Client: A lone tryptophan sits among several tyrosines at the site of interest on my target, a bacterial NIPSNAP domain-containing protein. My binder is a nanobody.

The target sequence is: MISVHIRYEIDPEQTADFEEYGRRWIALINRFGGTHHGYFLPSEGDSDVAYAVFSFPSLAEYEQYRIDSTTDPECQEAFELARRTGCIKRYERRFLRPVL

The starting nanobody is: QWQLVESGGGLVQAGGSLRLSCTASGFTVSTNDMGWYRQTAGNEREWVAFIFSSGNLRYADSVKGRFTISRDNAKNTVYLQMNSLKPEDTAVYYCATLEDFDPGAFLYWGQGTPVTVSS

Backbone model:
């Protein structure tokens, strides 16, 4: 199993759009055979950092999902939401092995 | 500025071989997921082969055993070796990279190189 951890730098004036982006991706990751563990938005402290965590059974299955996502209309609509609103300024992604 | 330049397409007889090349600039092929797509007239573009930054390889069922993707990191170039070509392989071939947009991706690709396989 591999987990994917994303740290987002977000626009604090666009958190509602980022929240919608996260809701869409939770459903999409689950539909593509992953398990989404949630989006985590600012509550107290910093206003511009968010996190997401999801997993796939293997790196190979994650790689196949990435190919498949490029032609999926719902994935493209989520991408366009982020582009149009500018809710995401930058992000980092890490691949980690879970110990559960 | 990202750029992908394909070359090596042309006319070849069925059963023949052809090697396509794709040279990248503005990014490094070894740290990106690289692939080939093809498009026949009147049809949607279809995925053919990928080489991932991990080194993992992936092939569409229609080309397994006949096509080989590889890369030369010193030349920043990806190759598609196409063997045992069939008329059904006639298409415009596009080099592509997956541009990350988490948690998904979208394609960035070049202008394409036409391949015609005559019977």
């Amino acid at each position: 199993m591999i987990s994917v951890h994303i740290r987002y730098e977000i626009d604090p004036e666009q958190t509602a759009d980022f929240e919608e982006y996260g809701r869409r991706w939770i459903a999409l990751i689950n539909r593509f055979g992953g398990t989404h563990h949630g989006y985590f938005l600012p509550s107290e402290g910093d206003s511009d950092v968010a996190y997401a965590v999801f997993s796939f059974p293997s790196l190979a299955e994650y790689e196949q999902y990435r190919i498949d996502s490029t032609t999926d209309p719902e994935c493209q609509e989520a991408f366009e939401l982020a582009r149009r609103t500018g809710c995401i300024k930058r992000y980092e992604r890490r691949f980690l092995r879970p110990v559960l | 500025q990202w750029q992908l330049v394909e070359s090596g397409g042309g006319l070849v007889q069925a059963g023949g071989s052809l090697r396509l090349s794709c040279t990248a600039s503005g990014f490094t092929v070894s740290t990106n997921d690289m692939g080939w797509y093809r498009q026949t007239a009147g049809n949607e573009r279809e995925w053919v082969a990928f080489i991932f930054s991990s080194g993992n390889l992936r092939y569409a069922d229609s080309v397994k055993g006949r096509f080989t993707i590889s890369r030369d990191n010193a030349k920043n170039t990806v190759y598609l070796q196409m063997n045992s070509l069939k008329p059904e392989d006639t298409a415009v071939y596009y080099c592509a990279t997956l541009e990350d947009f988490d948690p998904g991706a979208f394609l960035y690709w070049g202008q394409g190189t036409p391949v015609t396989v005559s019977s």

Consultant: Every structure and binding outcome here is computed, with nothing measured. Numbering runs sequentially along each chain, not by an antibody scheme. Each mutant is built on and compared with the baseline, the best design so far.

Client: In the binder's CDR2, Phe52 rests against target Glu63 and Ile67, and Arg58 hydrogen-bonds to the backbone of target Ala60. Does the binder attach better after Phe52Asp + Arg58Ser?

Consultant: No, it is predicted to attach far less well. No reliable pose emerges, so the new contacts are unknown. Aspartate may repel target Glu63 while giving up a hydrophobic contact, but neither edit can be blamed alone.

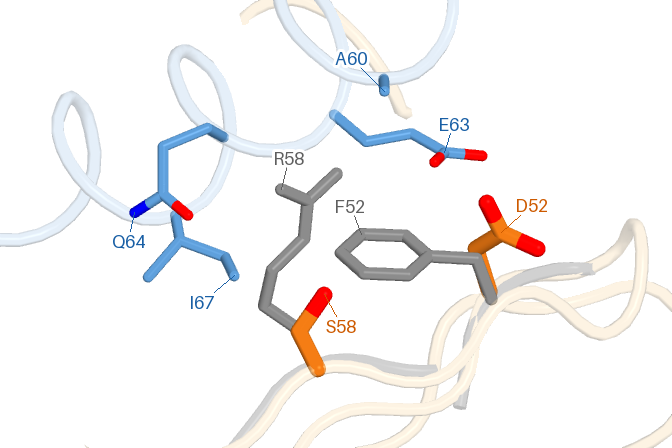
Phe52Asp + Arg58Ser overlaid on the earlier pose, with old side chains gray, new ones orange, and target Ala60, Glu63, Gln64 and Ile67 blue. In every panel, a dashed line is a polar contact in that particular model; a bond that most other predictions lack is treated as absent in the text.

Client: In CDR3, Asp100 forms salt bridges with target Arg66 and Arg93. Is Phe52Thr + Asp100Gly a neutral change?

Consultant: Yes, about neutral in the predictions, so the baseline stays. Thr52 hydrogen-bonds to target Glu63, while Gly100 only grazes the target. Binder Phe101 gains contacts with target Arg66 and Arg83, which may offset the lost salt bridges.

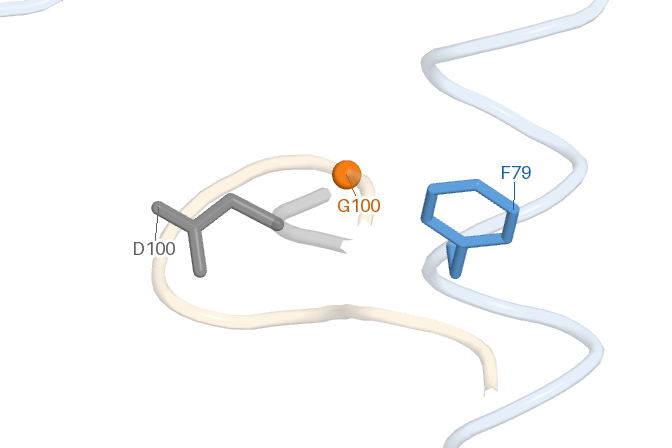
Asp100Gly near target Phe79, with the old binder overlaid on the new pose.

Client: Pro103, in CDR3, nestles among target Tyr21, Trp25, Ile29 and Phe54. Would you keep Phe52Tyr + Pro103Asn or drop it?

Consultant: Keep it; predicted binding improves, making this the baseline. Asn103 stays against target Trp25 and hydrogen-bonds to Tyr21 and Tyr39. Binder Tyr52 bonds to target Glu63, while binder Ser54 and Asn56 let go of it. An amide plausibly suits the pocket's hydroxyls, though this pair alone cannot assign credit.

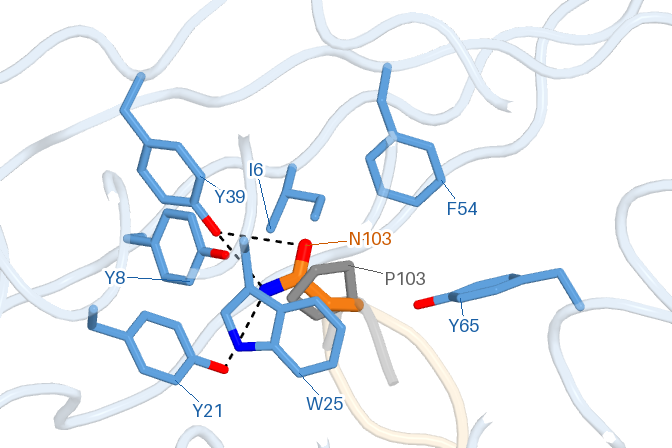
Pro103Asn among target Tyr21, Trp25, Tyr39, Phe54 and Tyr65.

Client: Beside that asparagine, binder Asp102 lies against target Ile6 and Tyr91 and hydrogen-bonds to Tyr8 and Tyr21. Does Asp102Pro + Asn103Pro impair binding?

Consultant: Yes, predicted binding is impaired. Both prolines fit against the pocket, and the backbone of Pro102 bonds to target Tyr8 and Tyr21. Neither side chain can hydrogen-bond, which probably accounts for the loss.

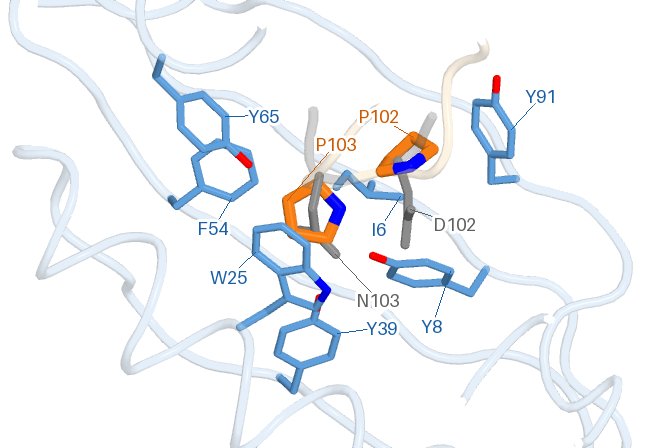
Asp102Pro + Asn103Pro with target Ile6, Tyr8, Trp25, Tyr39 and Tyr91.

Client: Ala105, also in CDR3, touches target Arg66. Is Asp102Ile + Ala105Leu tighter or looser than the baseline?

Consultant: Looser, as modelled, and the pose shifts. Ile102 merely brushes target Lys89, Leu105 meets target Phe79 and Tyr91, and binder Asp100 loses both salt bridges. Either hydrophobic replacement could be unseating the loop.

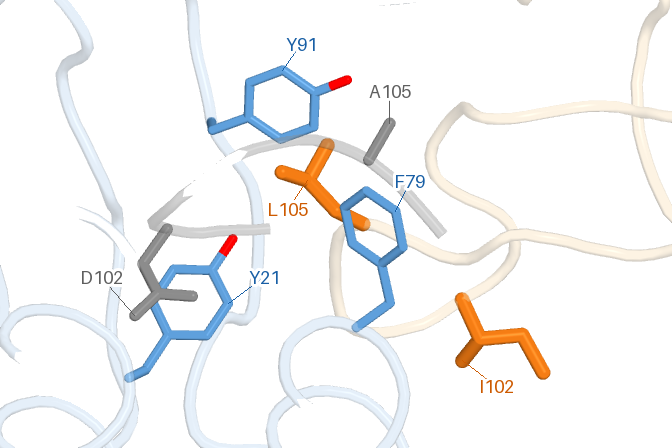
Asp102Ile + Ala105Leu near target Tyr21, Phe79 and Tyr91, with the old binder overlaid on the new pose.

Client: Does the binder attach better after Asp102Pro alone, replacing the carboxylate that bonds to target Tyr8 and Tyr21?

Consultant: No, it is expected to attach far less well. Pro102 still touches target Ile6, Tyr8 and Tyr91, but both of those hydrogen bonds vanish. Nonpolar contact seems a poor substitute.

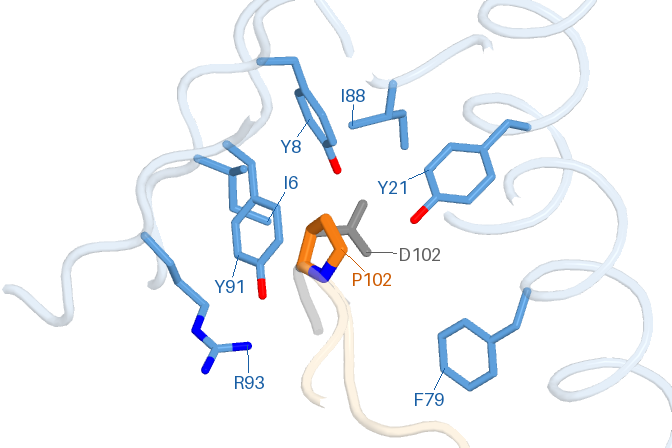
Asp102Pro among target Ile6, Tyr8, Tyr21, Tyr91 and Arg93.

Client: Phe106, in CDR3, leans on target Gln76. Is Phe106Ser neutral?

Consultant: Yes, computed binding is about the same, and Phe106 stays. Ser106 hydrogen-bonds to target Gln76, and the backbone of binder Ala105 bonds to target Ser69 and Gln76, perhaps making up for the ring.

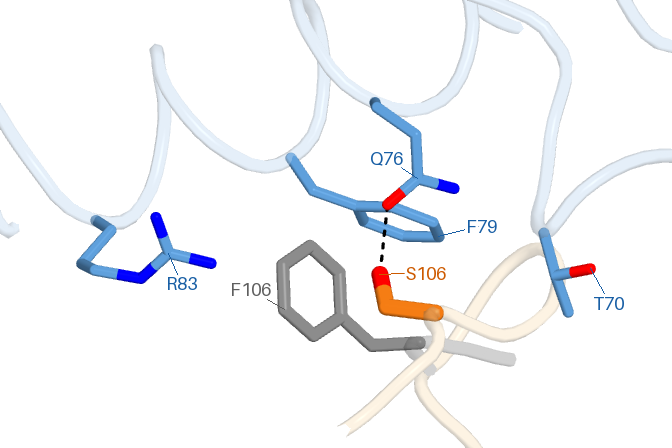
Phe106Ser beside target Thr70, Gln76, Phe79 and Arg83.

Client: Asp100Ile replaces the binder's acid that pairs with target Arg66 and Arg93. Keep it or drop it?

Consultant: Drop it; predicted binding suffers. Ile100 touches target Arg66 but cannot pair with its charge. Since the mutant containing Gly100 holds level, the cost may come from combining lost charge with greasy bulk beside the arginines.

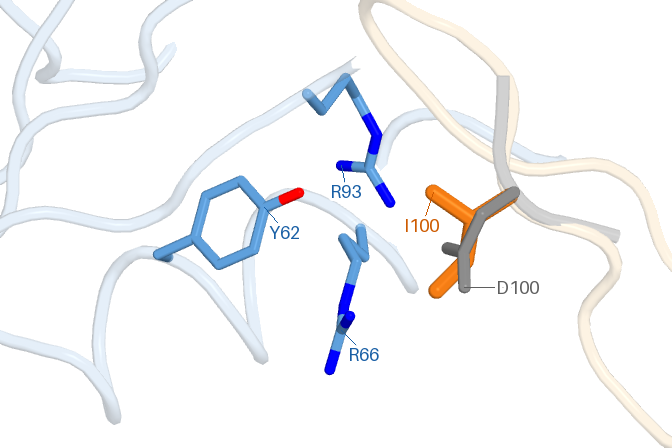
Asp100Ile beside target Tyr62, Arg66 and Arg93.

Client: Binder Tyr52 touches target Glu63 and hydrogen-bonds to it. Does Tyr52Phe impair binding?

Consultant: No, it improves predicted binding and becomes the baseline. Phe52 covers target Glu63 and Ile67, and binder Ser54 and Asn56 regain their bonds to that glutamate, suggesting the hydroxyl competes with them. Only Pro103Asn now separates the baseline from the start, so it earns the credit for the net gain.

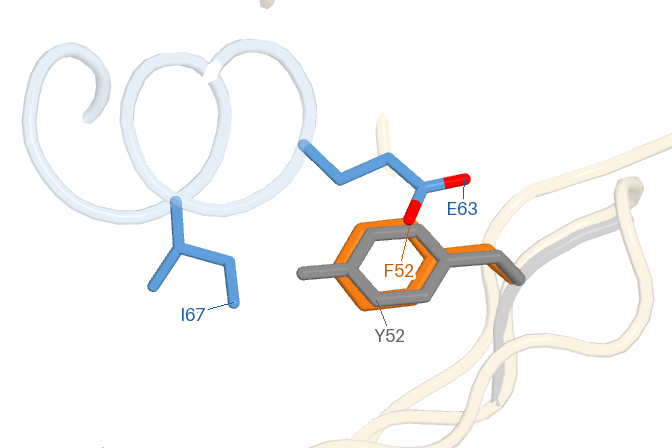
Tyr52Phe against target Glu63 and Ile67, with the old binder overlaid on the new pose.

Client: In CDR3, Gly104 skims target Tyr65, Arg66 and Ser69, and Leu107 rests on target Thr70. Is Gly104Glu + Leu107Val tighter or looser?

Consultant: Far looser, by prediction. Val107 still reaches target Thr70, but Glu104 finds no stable partner, the pose moves, and binder Asp100 loses its salt bridges. The loop may need glycine's small size or flexibility, though the two edits are not separated.

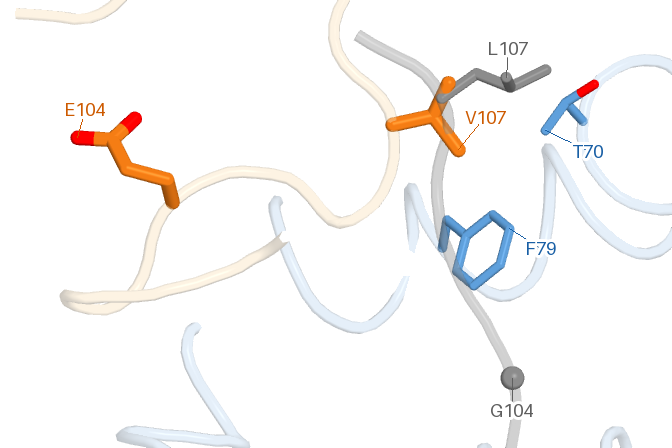
Gly104Glu + Leu107Val near target Thr70 and Phe79, with the old binder overlaid on the new pose.

Client: In this baseline, binder Phe106 lies against target Phe79. Does Phe106Ser make it attach better?

Consultant: No, predicted attachment is about as before, so the edit is not carried forward. Ser106 makes only glancing contact with target Thr70. The aromatic ring appears dispensable here too.

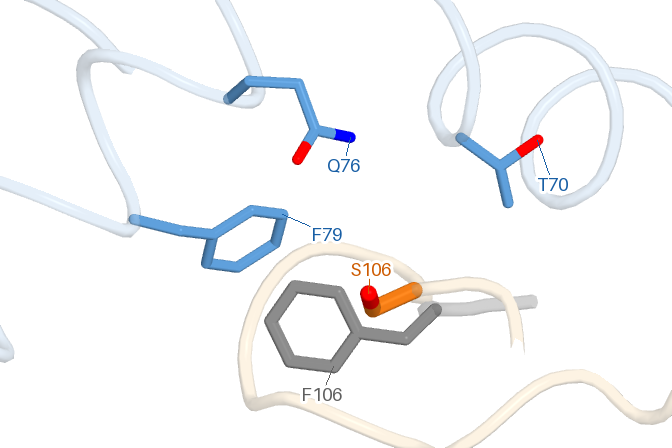
Phe106Ser near target Thr70, Gln76 and Phe79.

Client: Binder Asp102 still bonds to target Tyr8 and Tyr21. With Phe52 restored, is Asp102Pro neutral?

Consultant: No, it is predicted to be highly detrimental. Pro102 touches target Ile6, Tyr8 and Tyr91 without hydrogen-bonding. Binder Asn103 picks up a bond to target Tyr8, apparently too little to replace the carboxylate.

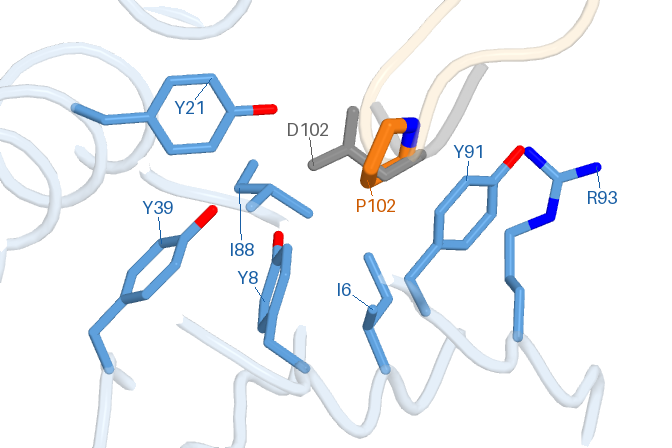
Asp102Pro with target Ile6, Tyr8, Tyr21, Tyr39 and Tyr91.

Client: Asp102Gly takes that same side chain away from the tyrosines altogether. Would you keep it?

Consultant: Drop it; modelled binding suffers. Gly102 has only faint contacts, including target Ile6, Phe54 and Tyr91. The loss is smaller than with proline, suggesting that the aspartate matters and that proline's rigidity adds a cost of its own.

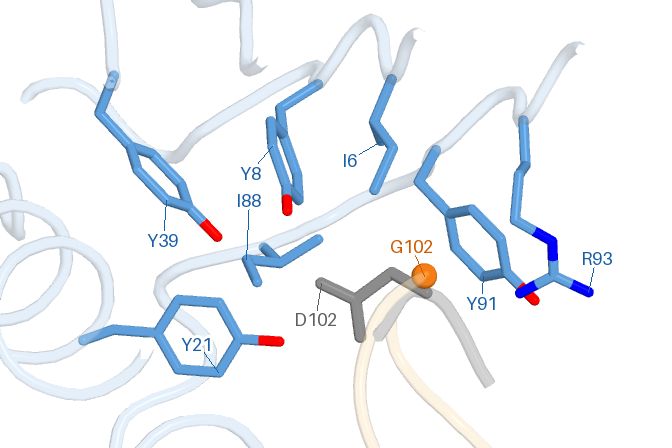
Asp102Gly among target Ile6, Tyr8, Tyr21, Tyr91 and Arg93.

Client: Binder Asn103 sits on target Trp25 and bonds to Tyr21 and Tyr39. Does Asn103Gln impair binding?

Consultant: No, predicted binding is left intact, and Asn103 stays. Gln103 keeps target Trp25 and Tyr39, touches Phe54, and bonds to Tyr8 and His36 in place of Tyr21. The pocket seems to offer partners for either length of amide.

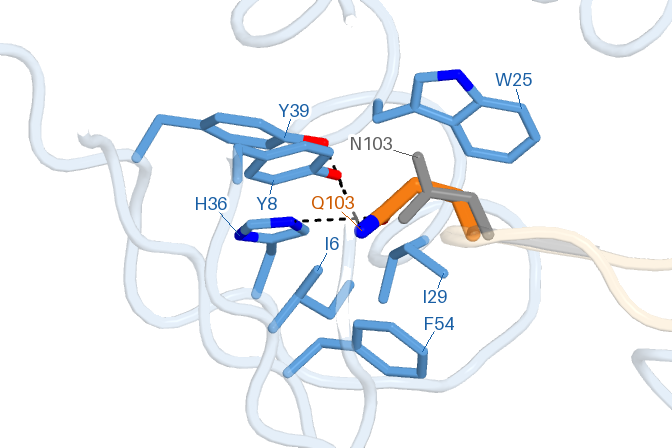
Asn103Gln among target Tyr8, Trp25, His36, Tyr39 and Phe54.

Client: Phe106Met changes the binder ring lying against target Phe79. Tighter or looser?

Consultant: Tighter, as predicted, so this becomes the baseline. Met106 touches the same target Phe79, and binder Phe101 loses contact with target Trp25. A flexible side chain may fit more comfortably, but the contacts do not explain the gain.

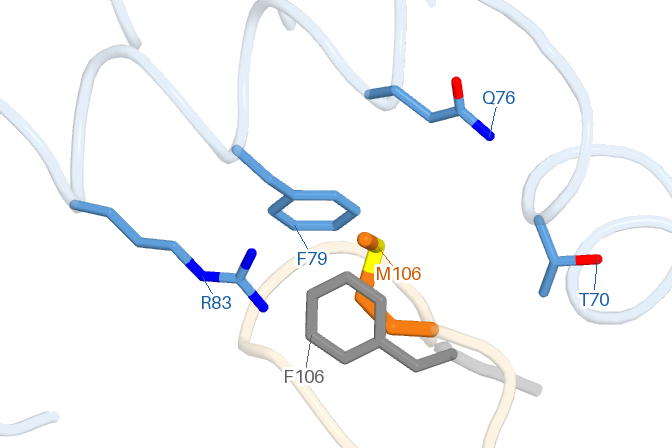
Phe106Met beside target Thr70, Gln76, Phe79 and Arg83.

Client: With Met106 in place, binder Asn103 retains its bonds to target Tyr21 and Tyr39. Does it attach better after Asn103Pro?

Consultant: No, far less well in the predictions. Pro103 contacts target Trp25, Ile29 and Phe54 but bonds to neither of those tyrosines, and binder Asp102 also loses target Tyr21. The asparagine may therefore help position its neighbour.

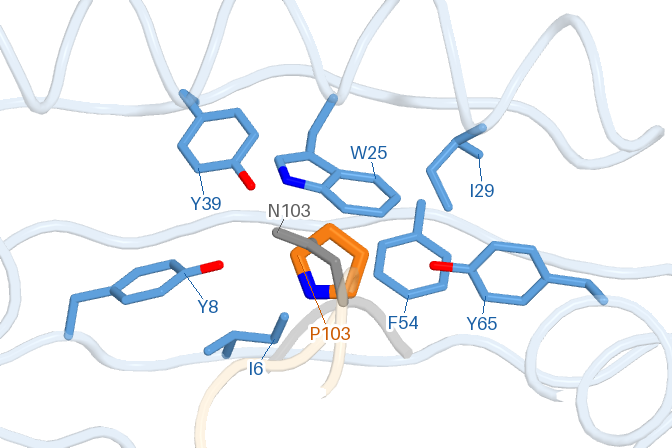
Asn103Pro among target Trp25, Ile29, Tyr39, Phe54 and Tyr65.

Client: And is Asp102Pro neutral on this baseline, where the aspartate again bonds to target Tyr8 and Tyr21?

Consultant: No, computed binding falls sharply. Pro102 keeps nonpolar contact with target Ile6, Tyr8 and Tyr91. New bonds from binder Tyr37 to target Thr70 and from binder Asn103 to target Tyr8 seem unable to compensate.

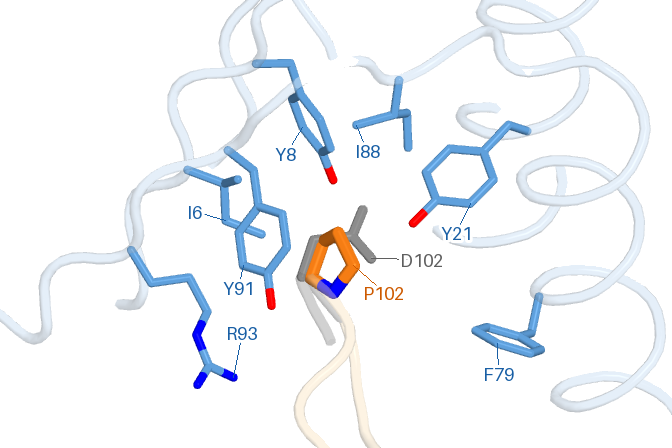
Asp102Pro beside target Ile6, Tyr8, Tyr21, Phe79 and Tyr91.

Client: Asp102Pro + Asn103Pro replaces both side chains that bond to target Tyr8, Tyr21 and Tyr39. Keep it or drop it here?

Consultant: Drop it; predicted binding suffers, though less than with either proline alone. Pro103 lies against target Tyr21, Trp25, Ile29 and Phe54, while the backbone of Pro102 bonds to target Tyr8 and Tyr21. Those backbone bonds, absent with Asp102Pro alone, may soften the loss.

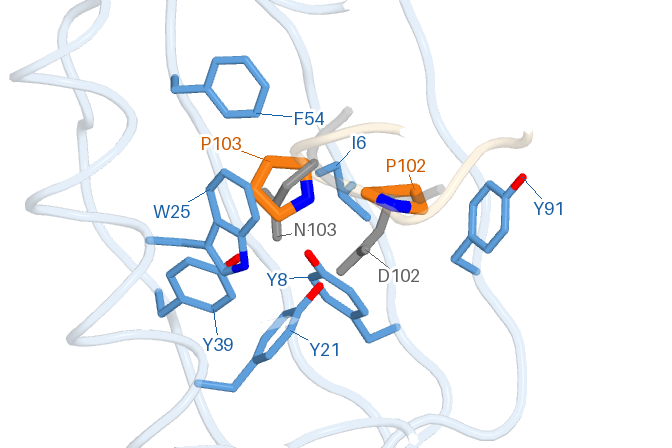
Asp102Pro + Asn103Pro among target Tyr8, Tyr21, Trp25, Tyr39 and Phe54.

Client: Does Asn103Arg, replacing the amide held by target Tyr21 and Tyr39, impair binding?

Consultant: Yes, predicted binding is severely impaired. Arg103 bonds to target Tyr8 and His36 and touches Trp25 and Phe54, much as glutamine does, but misses Tyr39. Binder Asp102 also loses its backbone bond to target Tyr91. A bulky positive group is probably hard to accommodate in this pocket.

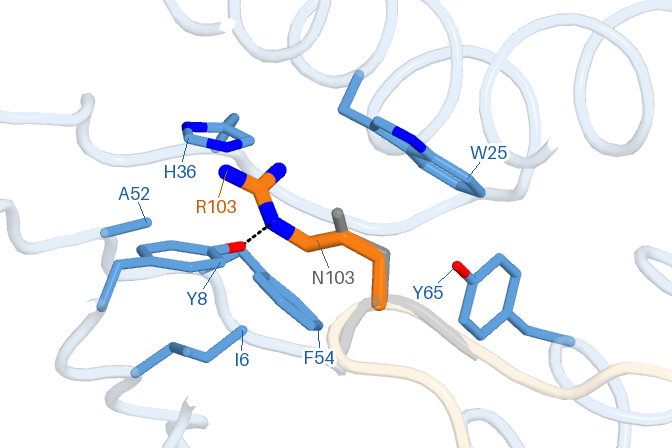
Asn103Arg among target Tyr8, Trp25, His36, Phe54 and Tyr65.

Client: Which design comes out best overall?

Consultant: The one carrying Pro103Asn + Phe106Met, predicted to bind far better than the start, with a confidently modelled interface.

Its sequence is: QWQLVESGGGLVQAGGSLRLSCTASGFTVSTNDMGWYRQTAGNEREWVAFIFSSGNLRYADSVKGRFTISRDNAKNTVYLQMNSLKPEDTAVYYCATLEDFDNGAMLYWGQGTPVTVSS

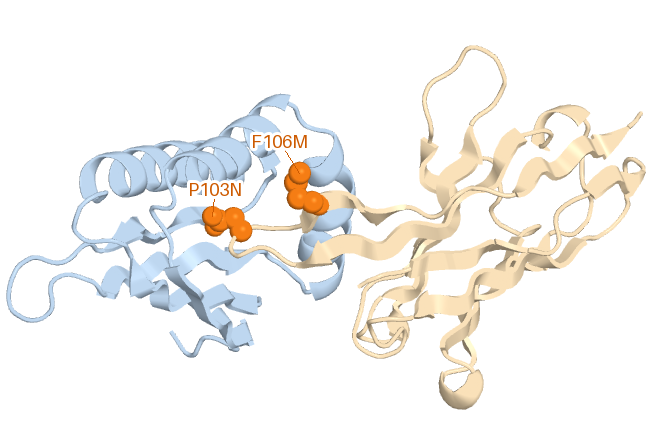
The whole final complex, with the target pale blue, the binder pale orange, and the side chains changed by Pro103Asn + Phe106Met as orange spheres.

Client: What does this target want from a binder?

Consultant: The predictions favor a CDR3 that brings polar groups into the aromatic pocket around target Trp25. That means aspartate at binder position 102 for target Tyr8 and Tyr21, and a neutral amide, asparagine or glutamine, at 103. At binder position 106, methionine against target Phe79 does best, while serine and phenylalanine are about equal.

Outside the pocket, they favor binder Phe52 on the target helix bearing Glu63 and Ile67, with binder Ser54 and Asn56 bonding to the glutamate and framework Trp47 and Phe50 covering the isoleucine. Binder Asp100 suits target Arg66 and Arg93, although glycine is tolerated there alongside Thr52.

They disfavor proline or glycine at binder position 102, proline or arginine at 103, and isoleucine at 100. Asp52, Ile102 and Glu104 in the binder also call for caution, though each is seen only with a second edit.